# Shaping a minibinder for a strand-and-loop surface of desulfoferrodoxin

A surface of β-strands and loops poses a mixed chemical problem: its nonpolar side chains favor burial, while its polar groups need new partners for any water they lose. The site considered here, on the non-heme iron protein desulfoferrodoxin, intersperses valines and an isoleucine with glutamates and other polar residues.

Target sequence: MATEQQGVYKCDTCGNIVEVLHSGAAALVCCGKPMRQLKENTTDAAQEKHVPVIEVTAEGVKVSVGSVAHPMTEEHYIEWIELIADNKSYRQFLKPGQAPEAFFCCIKAAKITAREYCNLHGLWKAEA

Starting minibinder, 66 residues: GRAAVLTLLDRRGRPVHTLIAYSARVMERYARRVAARRPDIDPRDLERALREMREGRRRVRIRLRR

Predicted structure:
């Protein structure tokens, strides 16, 4: 199975998560099995806590997860927020106890995609 | 896309703040929280914009009073 650039893949055995920088024709294999591609917005979970909300201002872009704040406990939290702005990508890793949000300064872009990964409910995105 | 977009415009019509949410219902909640901290948003303009979103508009604009 060909990979997709910026596709996020997970091994269900060991938990490794990777993001593909350059697509290839073959499947990614980890622990003897093809890695599973995480598809955005496909997990049956509360959309208001997972779909990012994006605010664009002169100072930059704020991403909040979500319109209702997602839990940030040791067992259930947003591990990272990614901003894809035209041909650049940015990532803020988060820890339990932090607010489920990120600010990316000085962004000028025609197209913006925000993604976030929840350790229990997978990958979610919003586009602007 | 299915995103709801609310853009705040300055007096000259230039965008100064854009909110993006995945639905009109989510936009109503989030926009009301933002507006509570922004006296330059006329509440009547906010309610009109949110009503237009409920009626199917994906993109709405509010001109700031300042």
């Amino acid at each position: 199975m060909a990979t997709e650039q910026q596709g996020v893949y997970k091994c269900d055995t060991c938990g490794n998560i990777v993001e593909v920088l350059h697509s290839g024709a073959a499947a990614l294999v980890c622990c003897g099995k093809p890695m599973r591609q995480l598809k955005e917005n496909t997990t049956d979970a509360a959309q208001e806590k997972h779909v990012p909300v994006i605010e664009v201002t002169a100072e930059g872009v704020k991403v909040s997860v979500g319109s209702v704040a997602h839990p940030m406990t040791e067992e259930h939290y947003i591990e990272w927020i990614e901003l894809i702005a035209d041909n650049k990508s940015y990532r803020q890793f988060l820890k339990p106890g932090q607010a489920p949000e990120a600010f990316f300064c000085c962004i000028k872009a025609a197209k913006i995609t925000a993604r976030e990964y929840c350790n229990l409910h997978g990958l979610w995105k919003a586009e602007a | 896309g299915r995103a709801a977009v609310l853009t705040l415009l300055d007096r000259r019509g230039r965008p100064v703040h854009t909110l993006i949410a995945y639905s009109a219902r989510v936009m109503e909640r989030y926009a009301r929280r933002v507006a509570a901290r922004r006296p330059d948003i006329d509440p009547r303009d906010l309610e009109r914009a949110l009503r237009e979103m409920r009626e199917g508009r994906r993109r709405v604009r509010i001109r700031l009073r300042r």

Every gain, loss and neutral effect described here was a computational estimate, and the structures were likewise computed rather than measured. A script chose the substitutions, and each mutant was built on the running best and compared with it.

## The binder's first helix, second strand and loops

The starting design, the first running best, could not be placed reliably on the target, so none of its residues had assignable contacts.

V26T+R33M put a hydroxyl at binder position 26 and removed the charge of Arg33, both in the first helix. This mutant was predicted to be a worse binder than the running best. It also lacked a dependable placement, leaving no contacts to explain the decline.

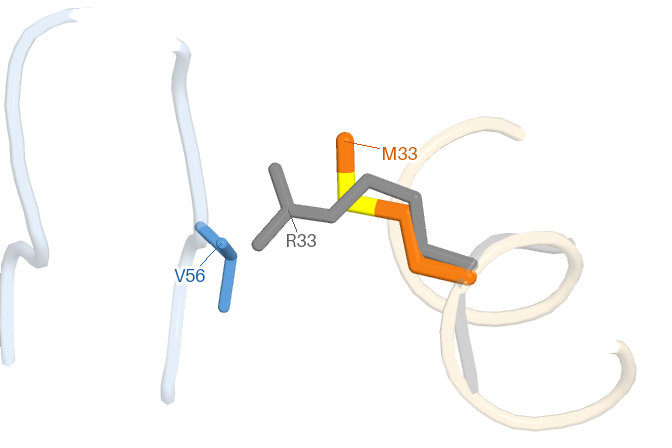
R33M near target Val56, with the old binder laid onto the new pose; the old side chain is gray, the new one orange and target residues blue. These views use one predicted model apiece and draw its polar contacts as dashes; some don't hold up in repeat predictions, and the text doesn't count them.

L19D+Y30W made the binder's second-strand Leu19 acidic and enlarged the ring of helical Tyr30. The computed call was worse. No clear binding mode emerged. Aspartate generally suits strands poorly, but its effect could not be separated from the tryptophan's.

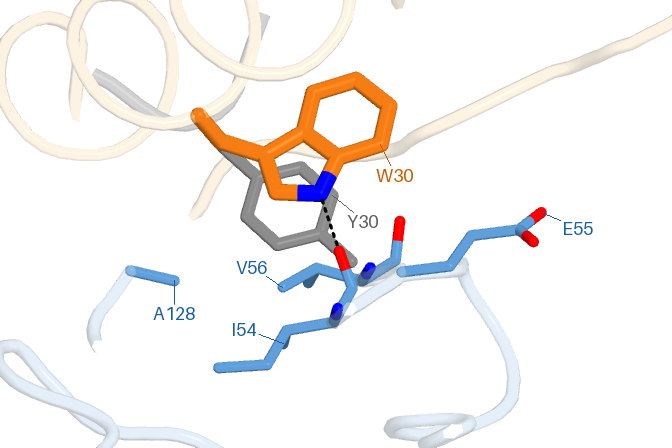
Y30W with target Ile54, Glu55, Val56 and Ala128, the old binder overlaid on the new pose.

R12D+T18E placed acids at the binder's loop residue Arg12 and strand residue Thr18. The pair reduced predicted affinity, and the pose stayed uncertain. Repulsion from the site's glutamates was possible, though no contact demonstrated it.

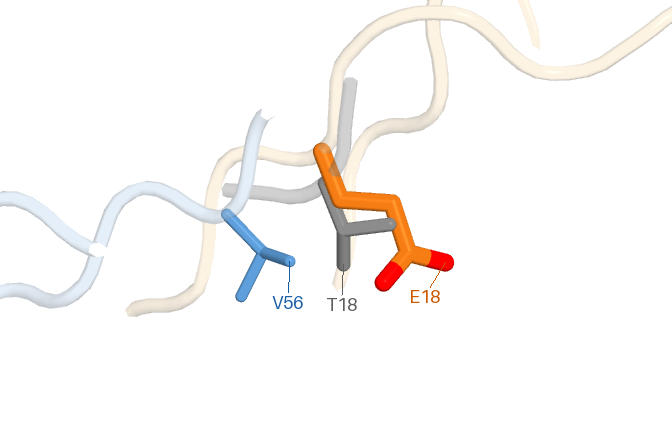
T18E with target Val56.

Y22N+R33H exchanged the binder's loop Tyr22 for a small amide and helical Arg33 for histidine. The complex was expected to form about as readily as before. With neither design reliably placed, the tie said little about either position, and the start remained the running best.

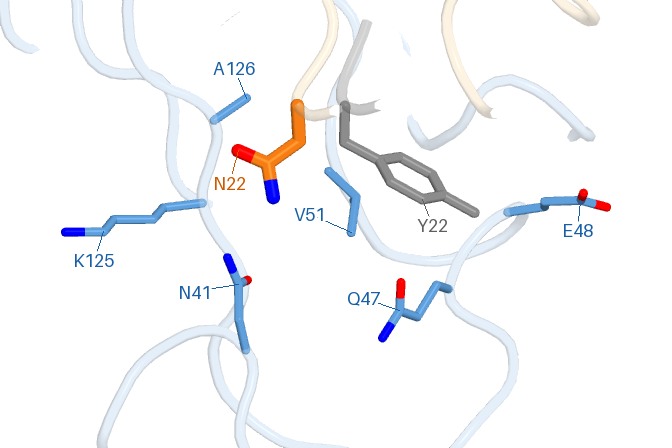
Y22N with target residues including Gln47, Glu48 and Val51.

A3P+T18A put proline in the binder's N-terminal loop and trimmed strand residue Thr18. The mutant was modelled as a poorer binder than the running best. Its position on the target was unresolved, as was the cause.

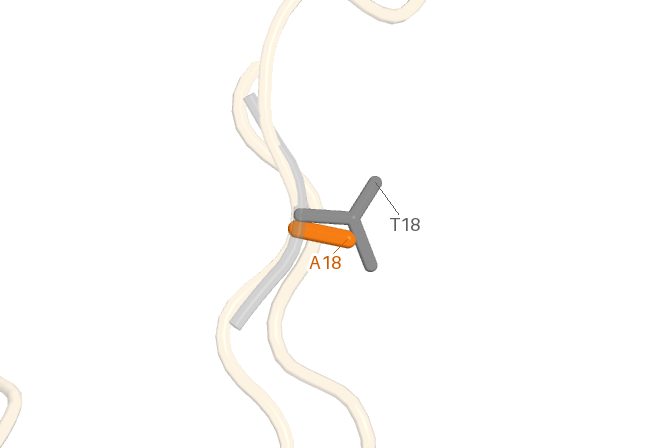
T18A, with the old binder laid onto the new pose and no target residue close enough to draw.

R25F replaced a charged residue of the binder's first helix with an aromatic one. The prediction came out worse. Added hydrophobic surface here did not settle the binder into a pose.

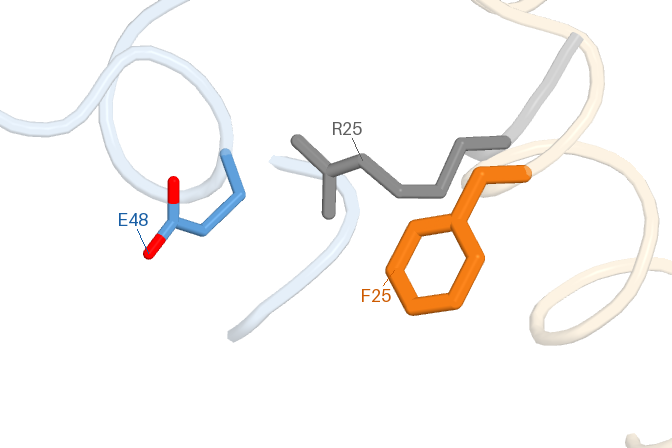
R25F with target Glu48.

A3R+L19F added positive charge to the binder's N-terminal loop and a ring to its second strand. Together they lowered computed affinity. Without a trustworthy pose, neither could be singled out.

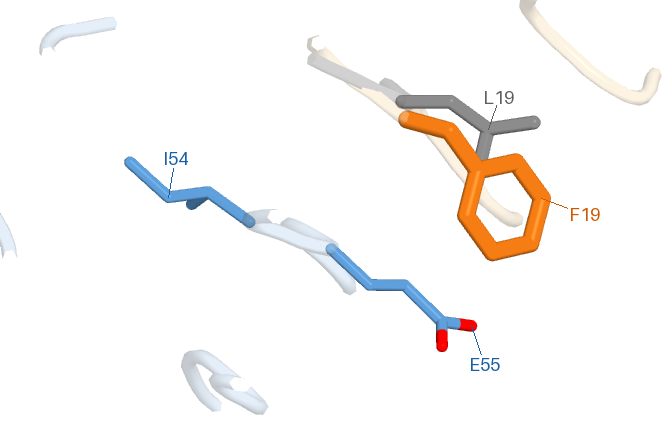
L19F with target Ile54 and Glu55.

A3L+V16A enlarged the binder's loop Ala3 and shrank its strand Val16. The complex was expected to form less readily. Its geometry was too uncertain to supply a reason.

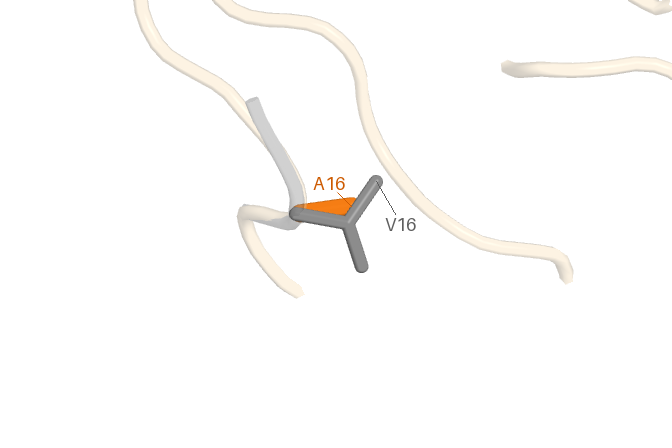
V16A, with the old binder overlaid on the new pose and no target residue near enough to show.

I20W put a bulky indole in place of the binder's second-strand Ile20. This variant was predicted to bind less well than the running best. It had no reliable placement, although losing a β-branched, strand-favoring residue may have mattered.

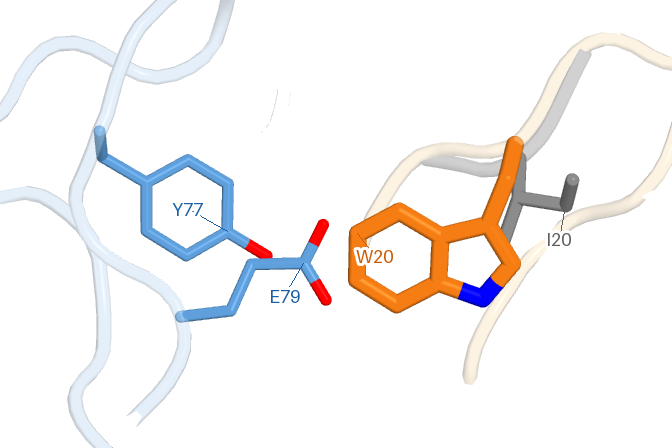
I20W with target Tyr77 and Glu79, the old binder laid onto the new pose.

L19E+I20L introduced an acid into the same strand and moved the branch point of the neighboring side chain. The computed verdict was worse, again without a settled pose. Every mutant altering binder Leu19 or Ile20 had now lost ground, tentatively suggesting that the original aliphatic pair suited this strand.

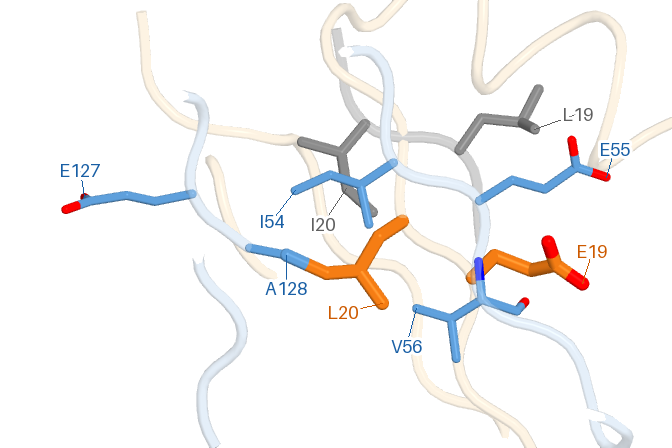
L19E+I20L with target Ile54, Glu55, Val56, Glu127 and Ala128.

T18F swapped the binder's small, polar strand residue Thr18 for a large ring. The substitution weakened predicted affinity. No dependable contacts explained why, and the start was still the running best.

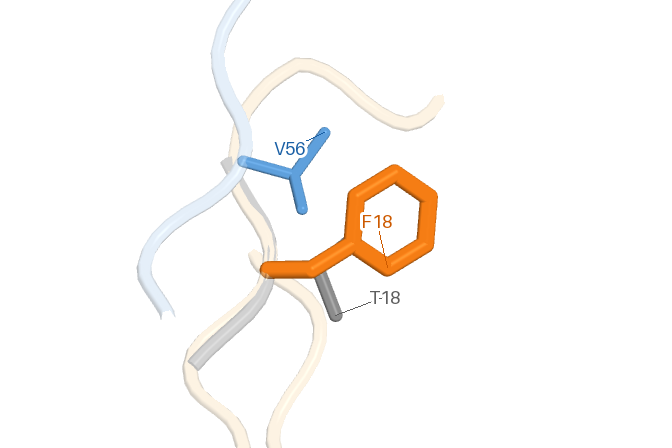
T18F with target Val56.

A3K gave the binder's loop Ala3, which had no assignable partner, a long, positively charged side chain. The complex was expected to form far more readily, and this mutant became the running best. The binder now had a credible pose, with Lys3 just grazing target Glu127 and Ala128.

Attraction to the acidic end of the target chain may have helped, but so light a contact did not fully explain so large a gain. Proline, leucine and even the similarly charged arginine had been tried here only alongside other substitutions, so their results did not show that lysine was uniquely suitable.

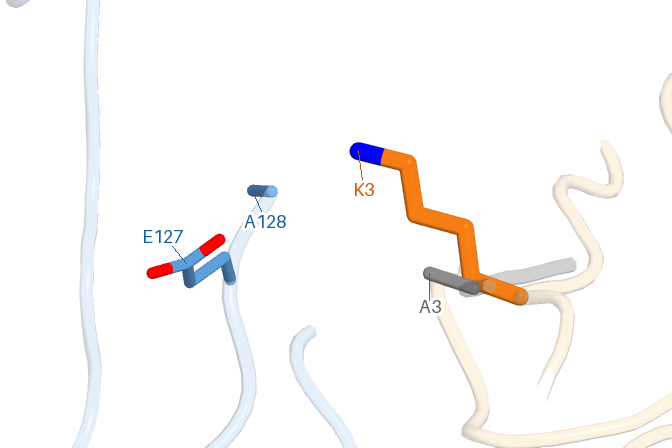
A3K with target Glu127 and Ala128.

## The second strand beside target residues 56 to 58

V16S, made with Lys3 retained, replaced a binder valine that lightly brushed target Val56, Thr57 and Ala58. The mutant was predicted to be a worse binder than the running best and was dropped.

Ser16 brushed the same residues, but contacts shifted elsewhere. Binder Leu19 gained packing against target Glu55, and binder Arg33 against target Ser67. Meanwhile, Glu55 lost its hydrogen bond from binder His17 and its packing with binder Tyr30. Valine favors strands more than serine or the alanine tried earlier, so it may have served mainly to hold the strand in shape.

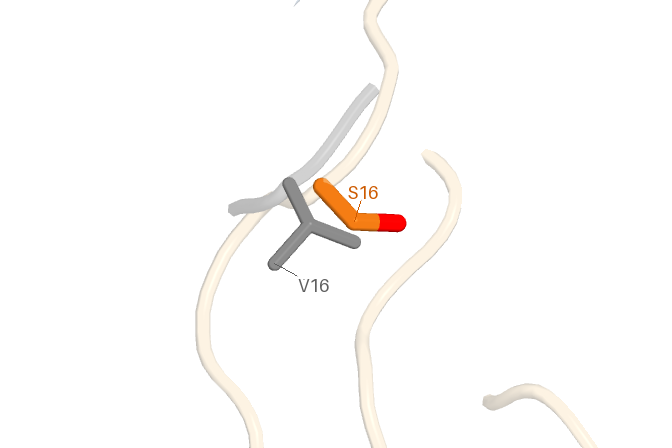
V16S, with no target residue close enough to draw.

## The first helix and the surface around target Ser67

R29D+Y30N altered adjacent residues of the binder's helix. Arg29 had only skimmed target Glu48, Ser67 and Val68. Tyr30 had rested against target Val53, Glu55, Ser64 and Ser67, hydrogen-bonding to Glu55 and Ser64. The computed call was far worse, and the pair was discarded.

The binder no longer had a reliable pose. Plausibly, Asp29 brought negative charge too near target Glu48, while Asn30 offered little nonpolar surface to target Val53. Both new residues are also relatively poor helix formers, and their individual effects could not be separated.

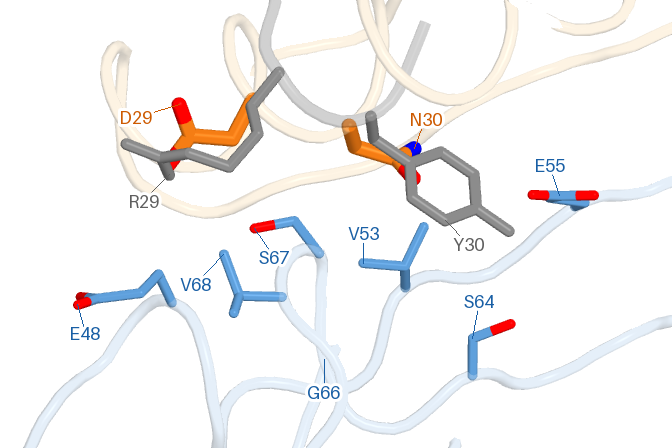
R29D+Y30N with target residues including Glu48, Val53, Glu55, Ser64 and Ser67.

S23T+V26D changed the binder's loop Ser23, which had no persistent target contact, and helical Val26, which lay against target Ser67. The pair enhanced predicted affinity and joined A3K in the running best.

Thr23 just reached target Gln47. Asp26 kept the packing against Ser67 and added hydrogen bonds to both Gln47 and Ser67, while binder Arg29 settled against target Glu48 and Ser67. A carboxylate accepts hydrogen bonds well from amides and hydroxyls, which may explain why an acid suited this corner of a glutamate-rich site. Neither substitution was tested alone, so the credit belonged to the pair.

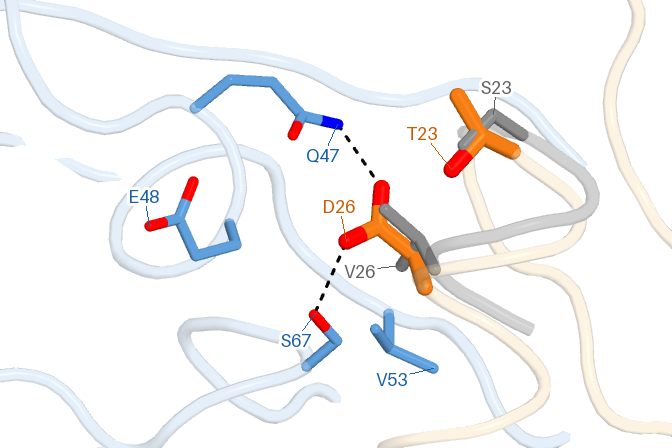
S23T+V26D with target Gln47, Glu48, Val53 and Ser67.

## Where strand and helix meet target residues 53 to 56

T18A+Y30V shortened side chains in the binder's strand and helix. Thr18 had shared a backbone hydrogen bond with target Val56. Tyr30 still lay against target Val53, Glu55, Ser64 and Ser67, with hydrogen bonds to Glu55 and Ser64. The complex was expected to form more readily, and both substitutions were kept.

Ala18 preserved the bond to Val56, which needed no side-chain atoms. Val30 still contacted Val53 and Ser67 but gave up the tyrosine's hydrogen bonds. Elsewhere, binder Lys3 gained a hydrogen bond to the backbone of target Glu127, binder Arg29 gained one to target Ser67, and binder Leu19 came to rest against target Glu55. Packing was lost between binder Ala21 and target Val53 and between binder Arg29 and target Glu48, as was the hydrogen bond from binder Arg33 to the backbone of target Gly66.

A compact hydrophobe at position 30 may have let the binder reseat while still covering Val53, a job less suited to the asparagine tried earlier. Neither substitution was isolated, however. T18A had also appeared in a losing mutant with A3P, a reminder that a pair's outcome need not describe each member.

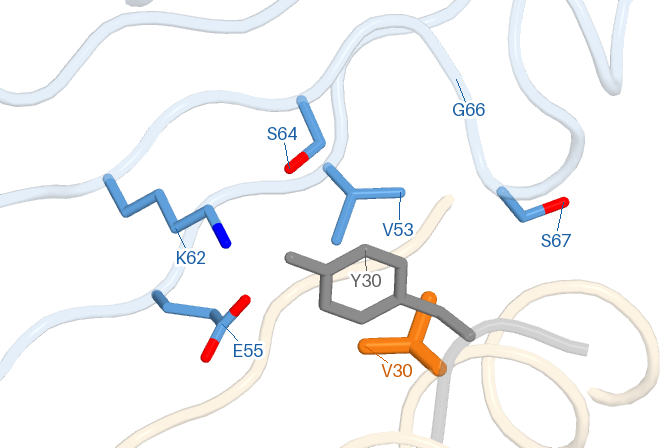
Y30V with target residues including Val53, Glu55, Ser64 and Ser67.

## The interface as a whole

The overall best design carried A3K+T18A+S23T+V26D+Y30V. It was predicted to bind far better than the start, with a confidently modelled interface.

Final sequence: GRKAVLTLLDRRGRPVHALIAYTARDMERVARRVAARRPDIDPRDLERALREMREGRRRVRIRLRR

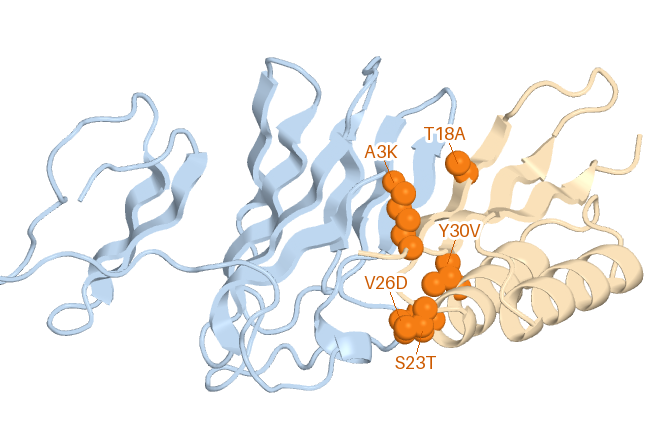
The final complex, with the target pale blue, the binder pale orange and side chains that differ from the start as orange spheres.

The predictions favored a binder that paired its second strand with the target's backbone, through binder Ala18 to target Val56 and binder Ile20 to target Ile54. Aliphatic side chains accompanied this pairing, with Ile20 against target Ile54 and Ala128, and binder Leu19 against target Glu55. Binder His17 hydrogen-bonded to Glu55 and leaned on target Thr57. Lysine at binder position 3, the only substitution to help on its own, ended up bonding to the backbone of target Glu127 and Ala128.

Along the binder's helix, the favored arrangement surrounded target Ser67 with hydrogen-bonding partners: Asp26, Arg29 and, to its backbone, Arg33. Small, nonpolar Val30 covered target Val53, and the ring of binder Tyr22 in the preceding loop lay against target Gln47 and Val51. Binder Arg37 formed a salt bridge with target Glu55, though it sat near the like charge of target Lys62 and was never varied.

The predictions disfavored serine at binder position 16 and the bulky aromatics tried at 18, 20 and 25, although those aromatics were judged before a reliable pose existed. Paired substitutions also cautioned against acids at 19 and against combining an acid at 29 with a small polar residue at 30. Overall, they favored a well-formed strand, compact nonpolar packing, and charged side chains placed where the target offered hydrogen-bonding partners.